# Binder design review: a nanobody against a DUF6194 domain-containing protein

The most distinctive residue of this site is a tryptophan on a strand of the target, bordered by phenylalanine, methionine, proline and tyrosine. Around this greasy, aromatic patch the surface turns polar, with several arginines, a histidine and an aspartate. The target is the DUF6194 domain-containing protein from *Pseudonocardia kunmingensis*, and the binder is a 125-residue nanobody.

The structures are computed models, and every outcome is a predicted change in binding, not a measured one. Residues are numbered sequentially along each chain as shown.

Target sequence: MIRHISDDLADVAVVQNMGDWFFFHERGDRVMPFATVVTSDHGDGISAPLAREGAYRVSIGLTKPGYTALFGAPPRDRDARGVLDTGFDPGTEDRVVPHPHYASQYWVCVLNPGRPTTATVRELLVEAHAHATRKAERRARRNAGLTSDNGKS

Starting nanobody: QVQLQESGGGTVQPGGSLKLSCSAAPELSLDGATIGWFRQAPGQEREFVAGISGDGGATYYADSVKGRFTISRDNAMNAVYLQMNSVKAEDTAVYYCAAGFPWYHFDRAERYLYWGQGTQVTVSS

A model of the two together, with the target as the first chain:
């Protein structure tokens, strides 16, 4: 999964943090990734299947239309731990589900992708990367406008 | 390179109020990022103060500031604020804003990828 995202998609910057992987468009804002790969539950209590060697959660930032087509309106209510009320068990494996912490921002995830979901995950990654590319291109045009048209803001 | 800038630091009397701001350069949007405030007093480890989710729907506070400090964000202004009320001598520190994608670990400084230079807050009579 990590090598697929870094090698098969253009202009990907990879950041490793606490053993987790964050994927940015190289020319994007570098603040919001378009995808992550988490290999440990880090004590969150909802990713216990990550204790198995080779286990991971891939998380993908979708567009509003992309998320809405899968799940309708995103959740807003959180429990005392900050976990969103998605209506899905966040420990469910090999299924695309709303992200337990970031679904309100149109994030989805798959815990331990297998044969049923691998093709879907790759399609979602291509779409998220394409969206990140468009954002990076709009940013570049805006920044060029700022350098050539300083009075317009 | 993302650059964050804190402002609003200064000297305040015990029981007083102060408002800190965190902003980013115009070419960088904080929209969607989690923003955390951390502080460090001389000779102490950096500690979490407050955090706000990217959508603004969740706020988090250290127990030592809960009920006294309020974090908020204004994505149109590309800014995050820390309202400090009922300040105490123990609030004296350099305050840092940080931006990142901490998931559940909003109080872990290592999860925040970008940091400001800090602003001094001094509580003195």
């Amino acid at each position: 999964m990590i090598r697929h995202i870094s090698d098969d998609l253009a202009d990907v910057a990879v950041v490793q943090n606490m053993g987790d992987w964050f994927f940015f468009h190289e020319r994007g804002d570098r603040v919001m990734p378009f995808a992550t790969v988490v290999t440990s539950d880090h004590g969150d209590g909802i990713s216990a299947p990550l204790a198995r060697e080779g286990a991971y959660r891939v998380s993908i930032g979708l567009t509003k239309p992309g998320y809405t087509a899968l799940f309708g309106a995103p959740p807003r209510d959180r429990d005392a731990r900050g976990v969103l009320d998605t209506g899905f068990d966040p420990g469910t494996e090999d299924r695309v589900v709303p992200h337990p912490h970031y679904a309100s921002q149109y994030w989805v995830c798959v815990l331990n992708p297998g044969r049923p979901t691998t093709a879907t995950v790759r399609e979602l990654l291509v779409e998220a990367h394409a969206h990140a590319t468009r954002k990076a291109e709009r940013r570049a045009r805006r920044n060029a406008g700022l350098t050539s048209d300083n009075g317009k803001s | 390179q993302v650059q964050l800038q804190e402002s609003g630091g200064g000297t305040v009397q015990p029981g007083g109020s102060l408002k800190l701001s965190c902003s980013a350069a115009p070419e960088l949007s904080l929209d969607g990022a989690t923003i955390g405030w951390f502080r460090q007093a001389p000779g102490q480890e950096r500690e979490f103060v407050a955090g706000i989710s990217g959508d603004g729907g969740a706020t988090y506070y250290a127990d030592s500031v809960k009920g006294r400090f309020t974090i908020s964000r204004d994505n149109a202004m590309n800014a995050v604020y820390l309202q400090m009320n009922s300040v105490k001598a123990e609030d004296t520190a350099v305050y840092y804003c940080a931006a990142g994608f901490p998931w559940y670990h909003f109080d872990r400084a290592e999860r925040y990828l970008y940091w400001g230079q800090g602003t001094q807050v001094t509580v003195s009579s």

The tryptophan is the target's W107. In the starting model, the binder's F101, in CDR3, covered it together with F22, M32, P33, T36 and Y102 of the target. CDR1 and CDR2 lay toward the target's polar residues. The starting design was the first running best.

## Mutant 1: D55I

The binder's D55, in CDR2, formed a salt bridge with the target's R78, hydrogen-bonded to S104 and packed against Q105. D55I was predicted to weaken binding greatly, so the starting design stayed the running best. The model gave no reliable placement for I55. Isoleucine has no charge to pair with R78, which probably explains the loss.

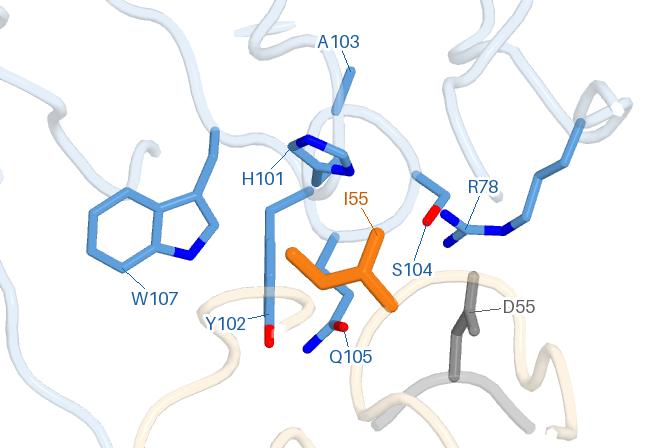
The D55I replacement laid onto the earlier design's pose, with the old side chain in gray, the new one in orange and target residues, including R78, S104 and Q105, in blue. Only one of the repeated predictions is pictured each time, with dashes for its possible hydrogen bonds; the text follows the consensus of the predictions, so the two can differ.

## Mutant 2: A33I

A33, in the binder's CDR1, sat close to V31 and M32 of the target but made little contact. A33I within the binding region of the binder was predicted to have a roughly neutral influence on binding to the target, and it was not carried forward. I33 packed against V31. The larger side chain gained some greasy contact, apparently too little to matter.

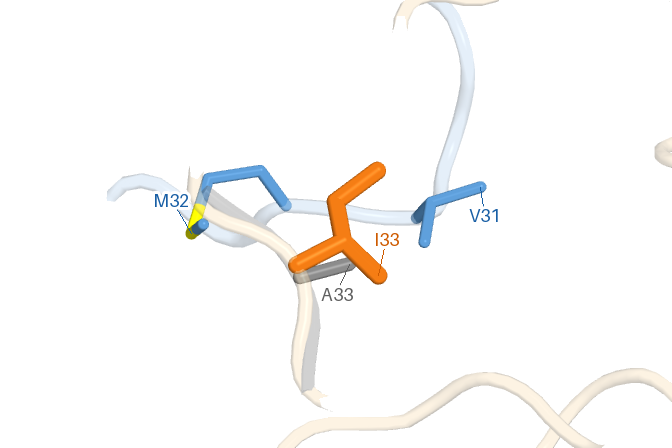
The A33I replacement beside V31 and M32 of the target.

## Mutant 3: H105K

The side chain of H105, in CDR3, hydrogen-bonded to the backbone of the target's H42 and packed against that residue. H105K, compared with the running best, was predicted to leave affinity for the target about the same; the starting design was kept. K105 only grazed G43, while the binder's R111 newly packed against H42. That shift may have offset part of the lost contact.

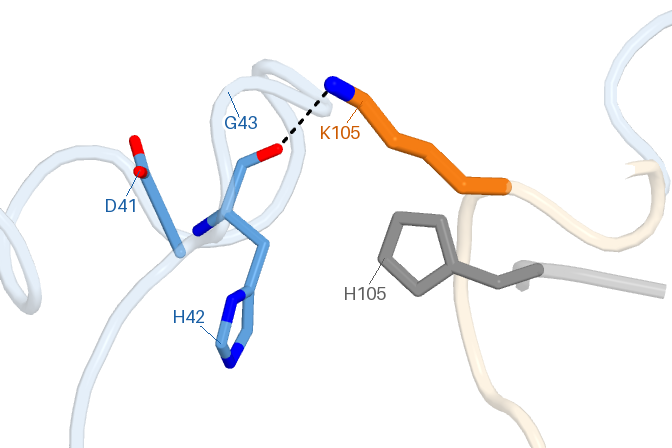
The H105K replacement near D41, H42 and G43 of the target.

## Mutant 4: D55S and A58L

Two CDR2 replacements came together. D55 held its salt bridge with R78 and its contacts with S104 and Q105, while A58 packed against R78. The paired change seemed to hurt predicted binding plainly, and the running best was unchanged. S55 still hydrogen-bonded to R78 and S104 and touched Q105, but L58 found no lasting contact. Serine's lack of charge may have contributed; the pair cannot show how much A58L did.

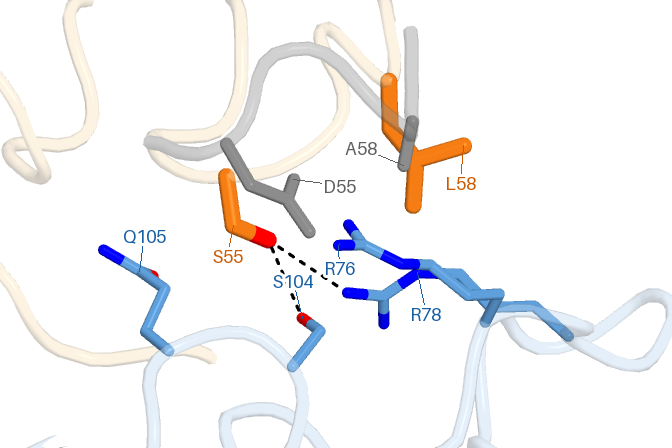
The D55S and A58L replacements near R76, R78, S104 and Q105 of the target.

## Mutant 5: L113H

L113, in CDR3, packed against the target's F24. L113H was predicted to have almost no effect on binding, and the starting design remained the running best. H113 lay against both F22 and F24. Histidine's flat aromatic ring can pack against phenylalanine, which may be why it substituted adequately for leucine.

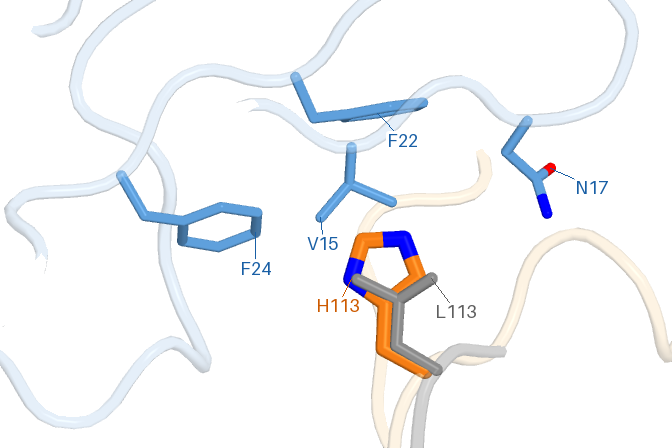
The L113H replacement near V15, N17, F22 and F24 of the target.

## Mutant 6: F101R

F101 filled the aromatic patch, touching F22, M32, P33, T36, Y102 and W107 of the target. F101R within the binding region of the binder was predicted to disfavor binding to the target plainly, and it was set aside. R101 kept contact with F22, P33 and Y102 but lost M32, T36 and W107. A charged side chain probably suits this greasy surface less well than an aromatic ring.

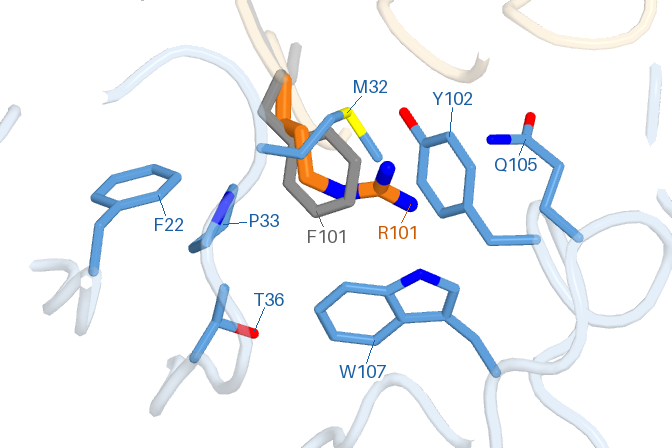
The F101R replacement among F22, M32, P33, T36, Y102, Q105 and W107 of the target.

## Mutant 7: G32T and D55I

The backbone of G32, in CDR1, hydrogen-bonded to the target's Q105; D55 made its salt bridge with R78 and its contacts with S104 and Q105. G32T with D55I, compared with the running best, was predicted to reduce affinity for the target greatly, so neither was carried forward. The modelled pose shifted. I55 packed against Y102 and Q105, and T32 came only near M32. Loss of the charge at position 55 again fits the result, but the effect of G32T remained hidden.

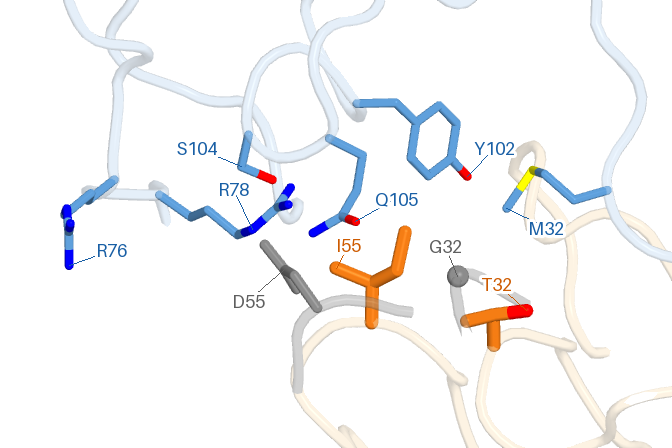
The G32T and D55I replacements near M32, R76, R78, Y102, S104 and Q105 of the target.

## Mutant 8: T34M and D55Y

T34, in CDR1, hydrogen-bonded to the target's Y102, and D55 paired with R78. The T34M and D55Y change seemed to hurt predicted binding badly, leaving the starting design in place. M34 held no lasting contact, Y55 touched only Q105, and the backbone bond from G32 to Q105 disappeared. Both replacements gave up polar contacts, so the loss cannot be divided between them.

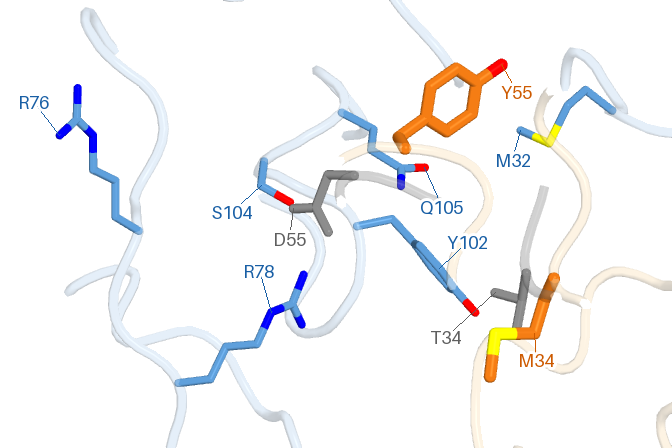
The T34M and D55Y replacements near M32, R76, R78, Y102, S104 and Q105 of the target.

## Mutant 9: S53K and F101P

S53, in CDR2, lay near the target's R78 with little contact, while F101 covered the aromatic patch. S53K with F101P was predicted to weaken binding greatly, and the running best did not change. The pose shifted, K53 made no lasting contact, and P101 touched only P33. Proline is probably too small to replace phenylalanine's coverage, though S53K may also have contributed.

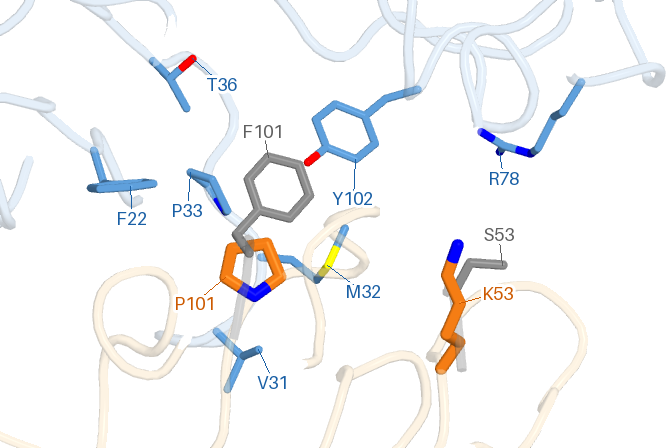
The S53K and F101P replacements near F22, V31, M32, P33, T36, R78 and Y102 of the target.

## Mutant 10: D55L and R111S

D55 paired with R78. R111, in CDR3, formed a salt bridge with the target's D20, hydrogen-bonded to H42 and the backbone of N17, and packed against M18. D55L with R111S within the binding region of the binder was predicted to disfavor binding to the target strongly; the starting design was retained. Neither new side chain was placed reliably. Both replacements removed a charge, but this mutant could not separate their effects.

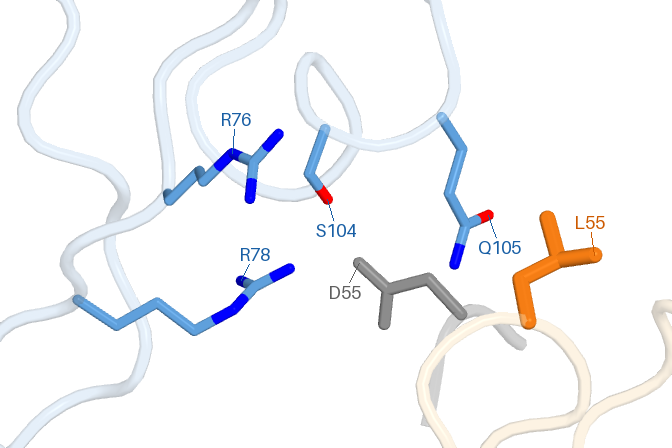
The D55L replacement from this paired mutant, near R76, R78, S104 and Q105 of the target.

## Mutant 11: Y104R

Y104, in CDR3, packed against D44 and H101 of the target. Y104R, compared with the running best, was predicted to preserve affinity for the target approximately, and it was not carried forward. R104 packed against the same two residues. Its long side chain apparently covered much the same ground as tyrosine.

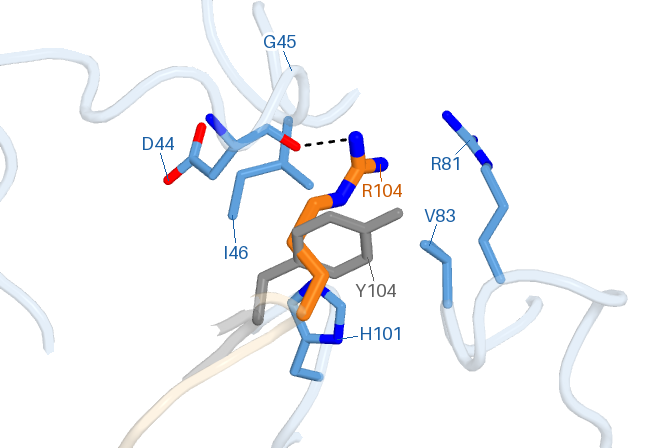
The Y104R replacement near D44, G45, I46, R81, V83 and H101 of the target.

## Mutant 12: D55L

This replacement stood alone, against D55's salt bridge with R78, hydrogen bond to S104 and packing on Q105. The D55L change seemed to hurt predicted binding greatly, so D55 stayed. L55 had no reliable modelled placement. Leucine is greasy and uncharged, a poor expected partner for R78.

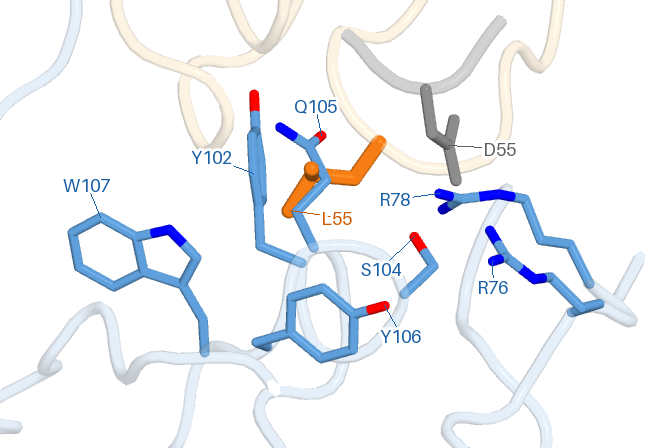
The D55L replacement laid onto the earlier design's pose, near R76, R78, Y102, S104, Q105, Y106 and W107 of the target.

## Mutant 13: Y104Q

Y104 again began packed against D44 and H101. Y104Q was predicted to have little or no effect on binding, and the starting design remained the running best. Q104 hydrogen-bonded to D44 and packed against it, but no longer touched H101. The new polar contact may have compensated for the lost aromatic ring.

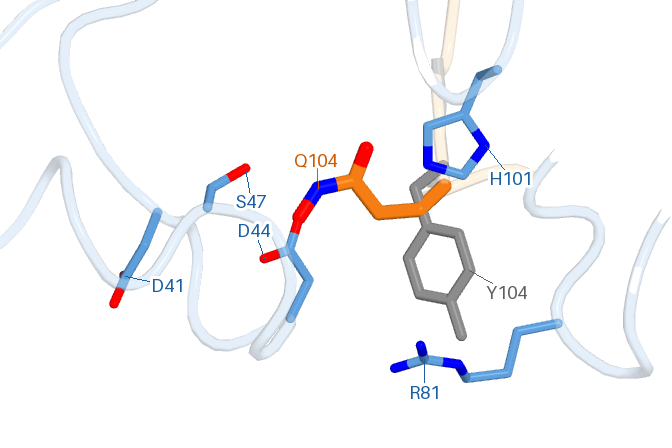
The Y104Q replacement near D41, D44, S47, R81 and H101 of the target.

## Mutant 14: D55N

D55 still held the salt bridge with R78 and the contacts with S104 and Q105. D55N within the binding region of the binder was predicted to disfavor binding to the target strongly, and it was dropped. N55 had no dependable placement in the model. Asparagine is close to aspartate in size but neutral, so the missing negative charge is the likeliest cause.

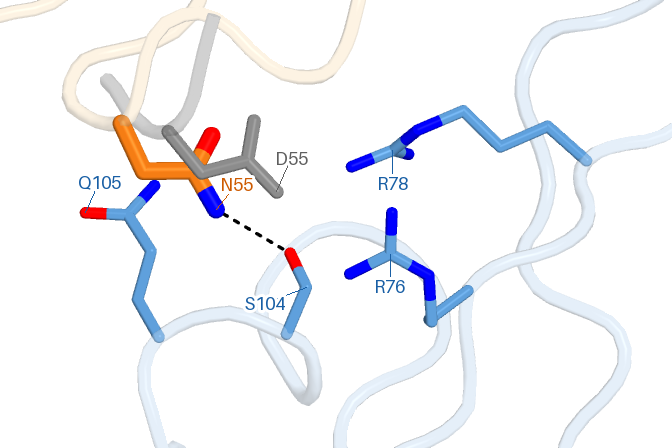
The D55N replacement near R76, R78, S104 and Q105 of the target.

## Mutant 15: E27D and L28I

In CDR1, the backbone of E27 hydrogen-bonded to the target's R139, while L28 packed against D29 and V31. E27D with L28I, compared with the running best, was predicted to enhance affinity for the target. Both were carried forward in a new running best. D27 kept the backbone bond and added a salt bridge with R139; I28 kept D29 but lost V31. The new charge pairing may explain the gain, although the two replacements were never separated.

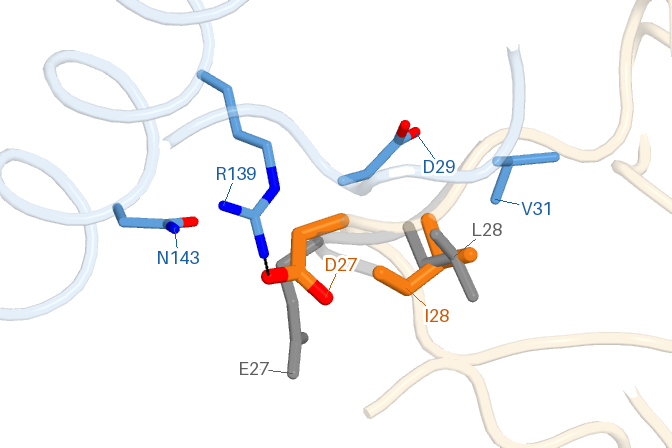
The E27D and L28I replacements near D29, V31, R139 and N143 of the target.

## Mutant 16: D55Y

In the new running best, D55 retained its salt bridge with R78 and its hydrogen bond to S104, and its backbone also bonded to Q105. The D55Y change seemed to hurt predicted binding greatly, so the running best kept D55. Y55 held no lasting contact, and G32's backbone bond to Q105 was lost. Tyrosine's bulk and lack of negative charge probably both count against it here.

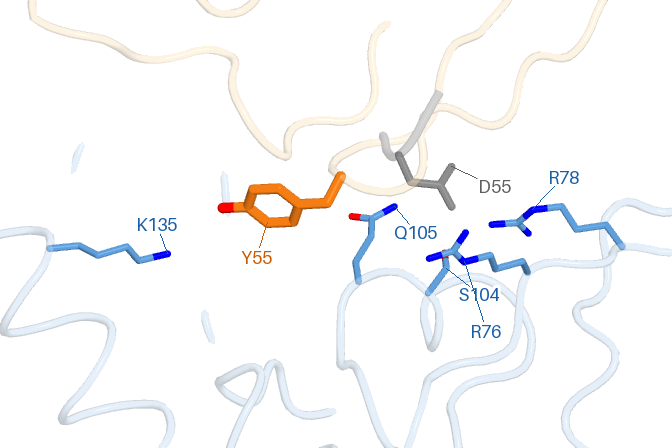
The D55Y replacement near R76, R78, S104, Q105 and K135 of the target.

## Mutant 17: P102F

P102, in CDR3, touched the target through a backbone hydrogen bond to Y102. P102F was predicted to improve binding, and it joined E27D and L28I in the running best. F102 kept the same backbone bond, and its side chain gained no listed contact. D27 newly packed against R139, but the contacts do not clearly explain the improvement.

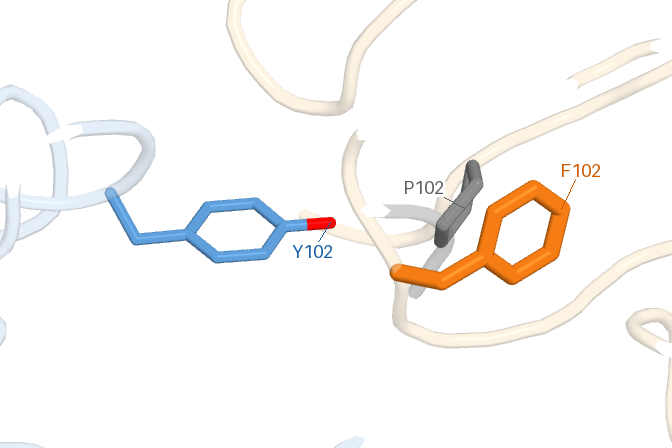
The P102F replacement beside Y102 of the target.

## Mutant 18: R111Y

In the running best, R111 packed against M18, formed a salt bridge with D20 and hydrogen-bonded to H42. R111Y within the binding region of the binder was predicted to favor binding to the target, and it was carried forward. Y111 gave up the salt bridge but kept M18 and the hydrogen bond to H42, and also packed against H42. Tyrosine's aromatic surface may suit this spot better than arginine's charge.

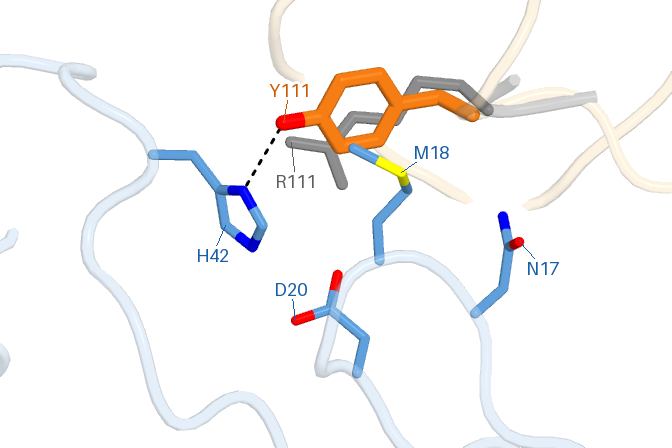
The R111Y replacement near N17, M18, D20 and H42 of the target.

## The overall best

The last mutant was the overall best. It combined E27D, L28I, P102F and R111Y, and was predicted to bind far better than the starting design.

Final nanobody: QVQLQESGGGTVQPGGSLKLSCSAAPDISLDGATIGWFRQAPGQEREFVAGISGDGGATYYADSVKGRFTISRDNAMNAVYLQMNSVKAEDTAVYYCAAGFFWYHFDRAEYYLYWGQGTQVTVSS

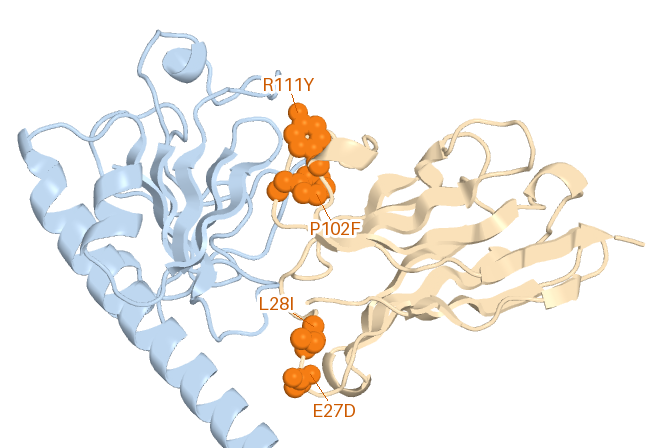
The whole final complex, with the target in pale blue, the binder in pale orange and the side chains that differ from the start as orange spheres.

## What this target wants from a binder

The predictions favor aspartate at binder position 55 above all. It meets the target's R78 and S104, and isoleucine, leucine, asparagine and tyrosine each brought a large predicted loss on their own. Serine, tried only alongside A58L, also came out worse. A negative charge is the feature that all these replacements lacked.

Position 101 favors a large aromatic side chain against M32, P33, T36, Y102 and W107 of the target. Arginine was predicted to be worse there, and so was proline, though proline came with S53K. At 111, tyrosine was favored over arginine, in keeping with a site that accepts both aromatic packing and a hydrogen bond at H42. Serine at 111 was never judged apart from D55L.

At the CDR1 edge, D27 and I28 are favored as a pair. D27's salt bridge with R139 is the plausible contributor, not a proven one. Phenylalanine at 102 is also favored, for reasons the contacts leave open.

Positions 33, 104, 105 and 113 look tolerant: the replacements tried there left predicted binding about the same, so they offer room for change rather than a clear route to improvement. The main things to avoid are an uncharged residue at 55 and the loss of aromatic cover at 101. G32T, T34M, S53K and A58L appeared only in losing pairs, so they call for caution, not a firm verdict.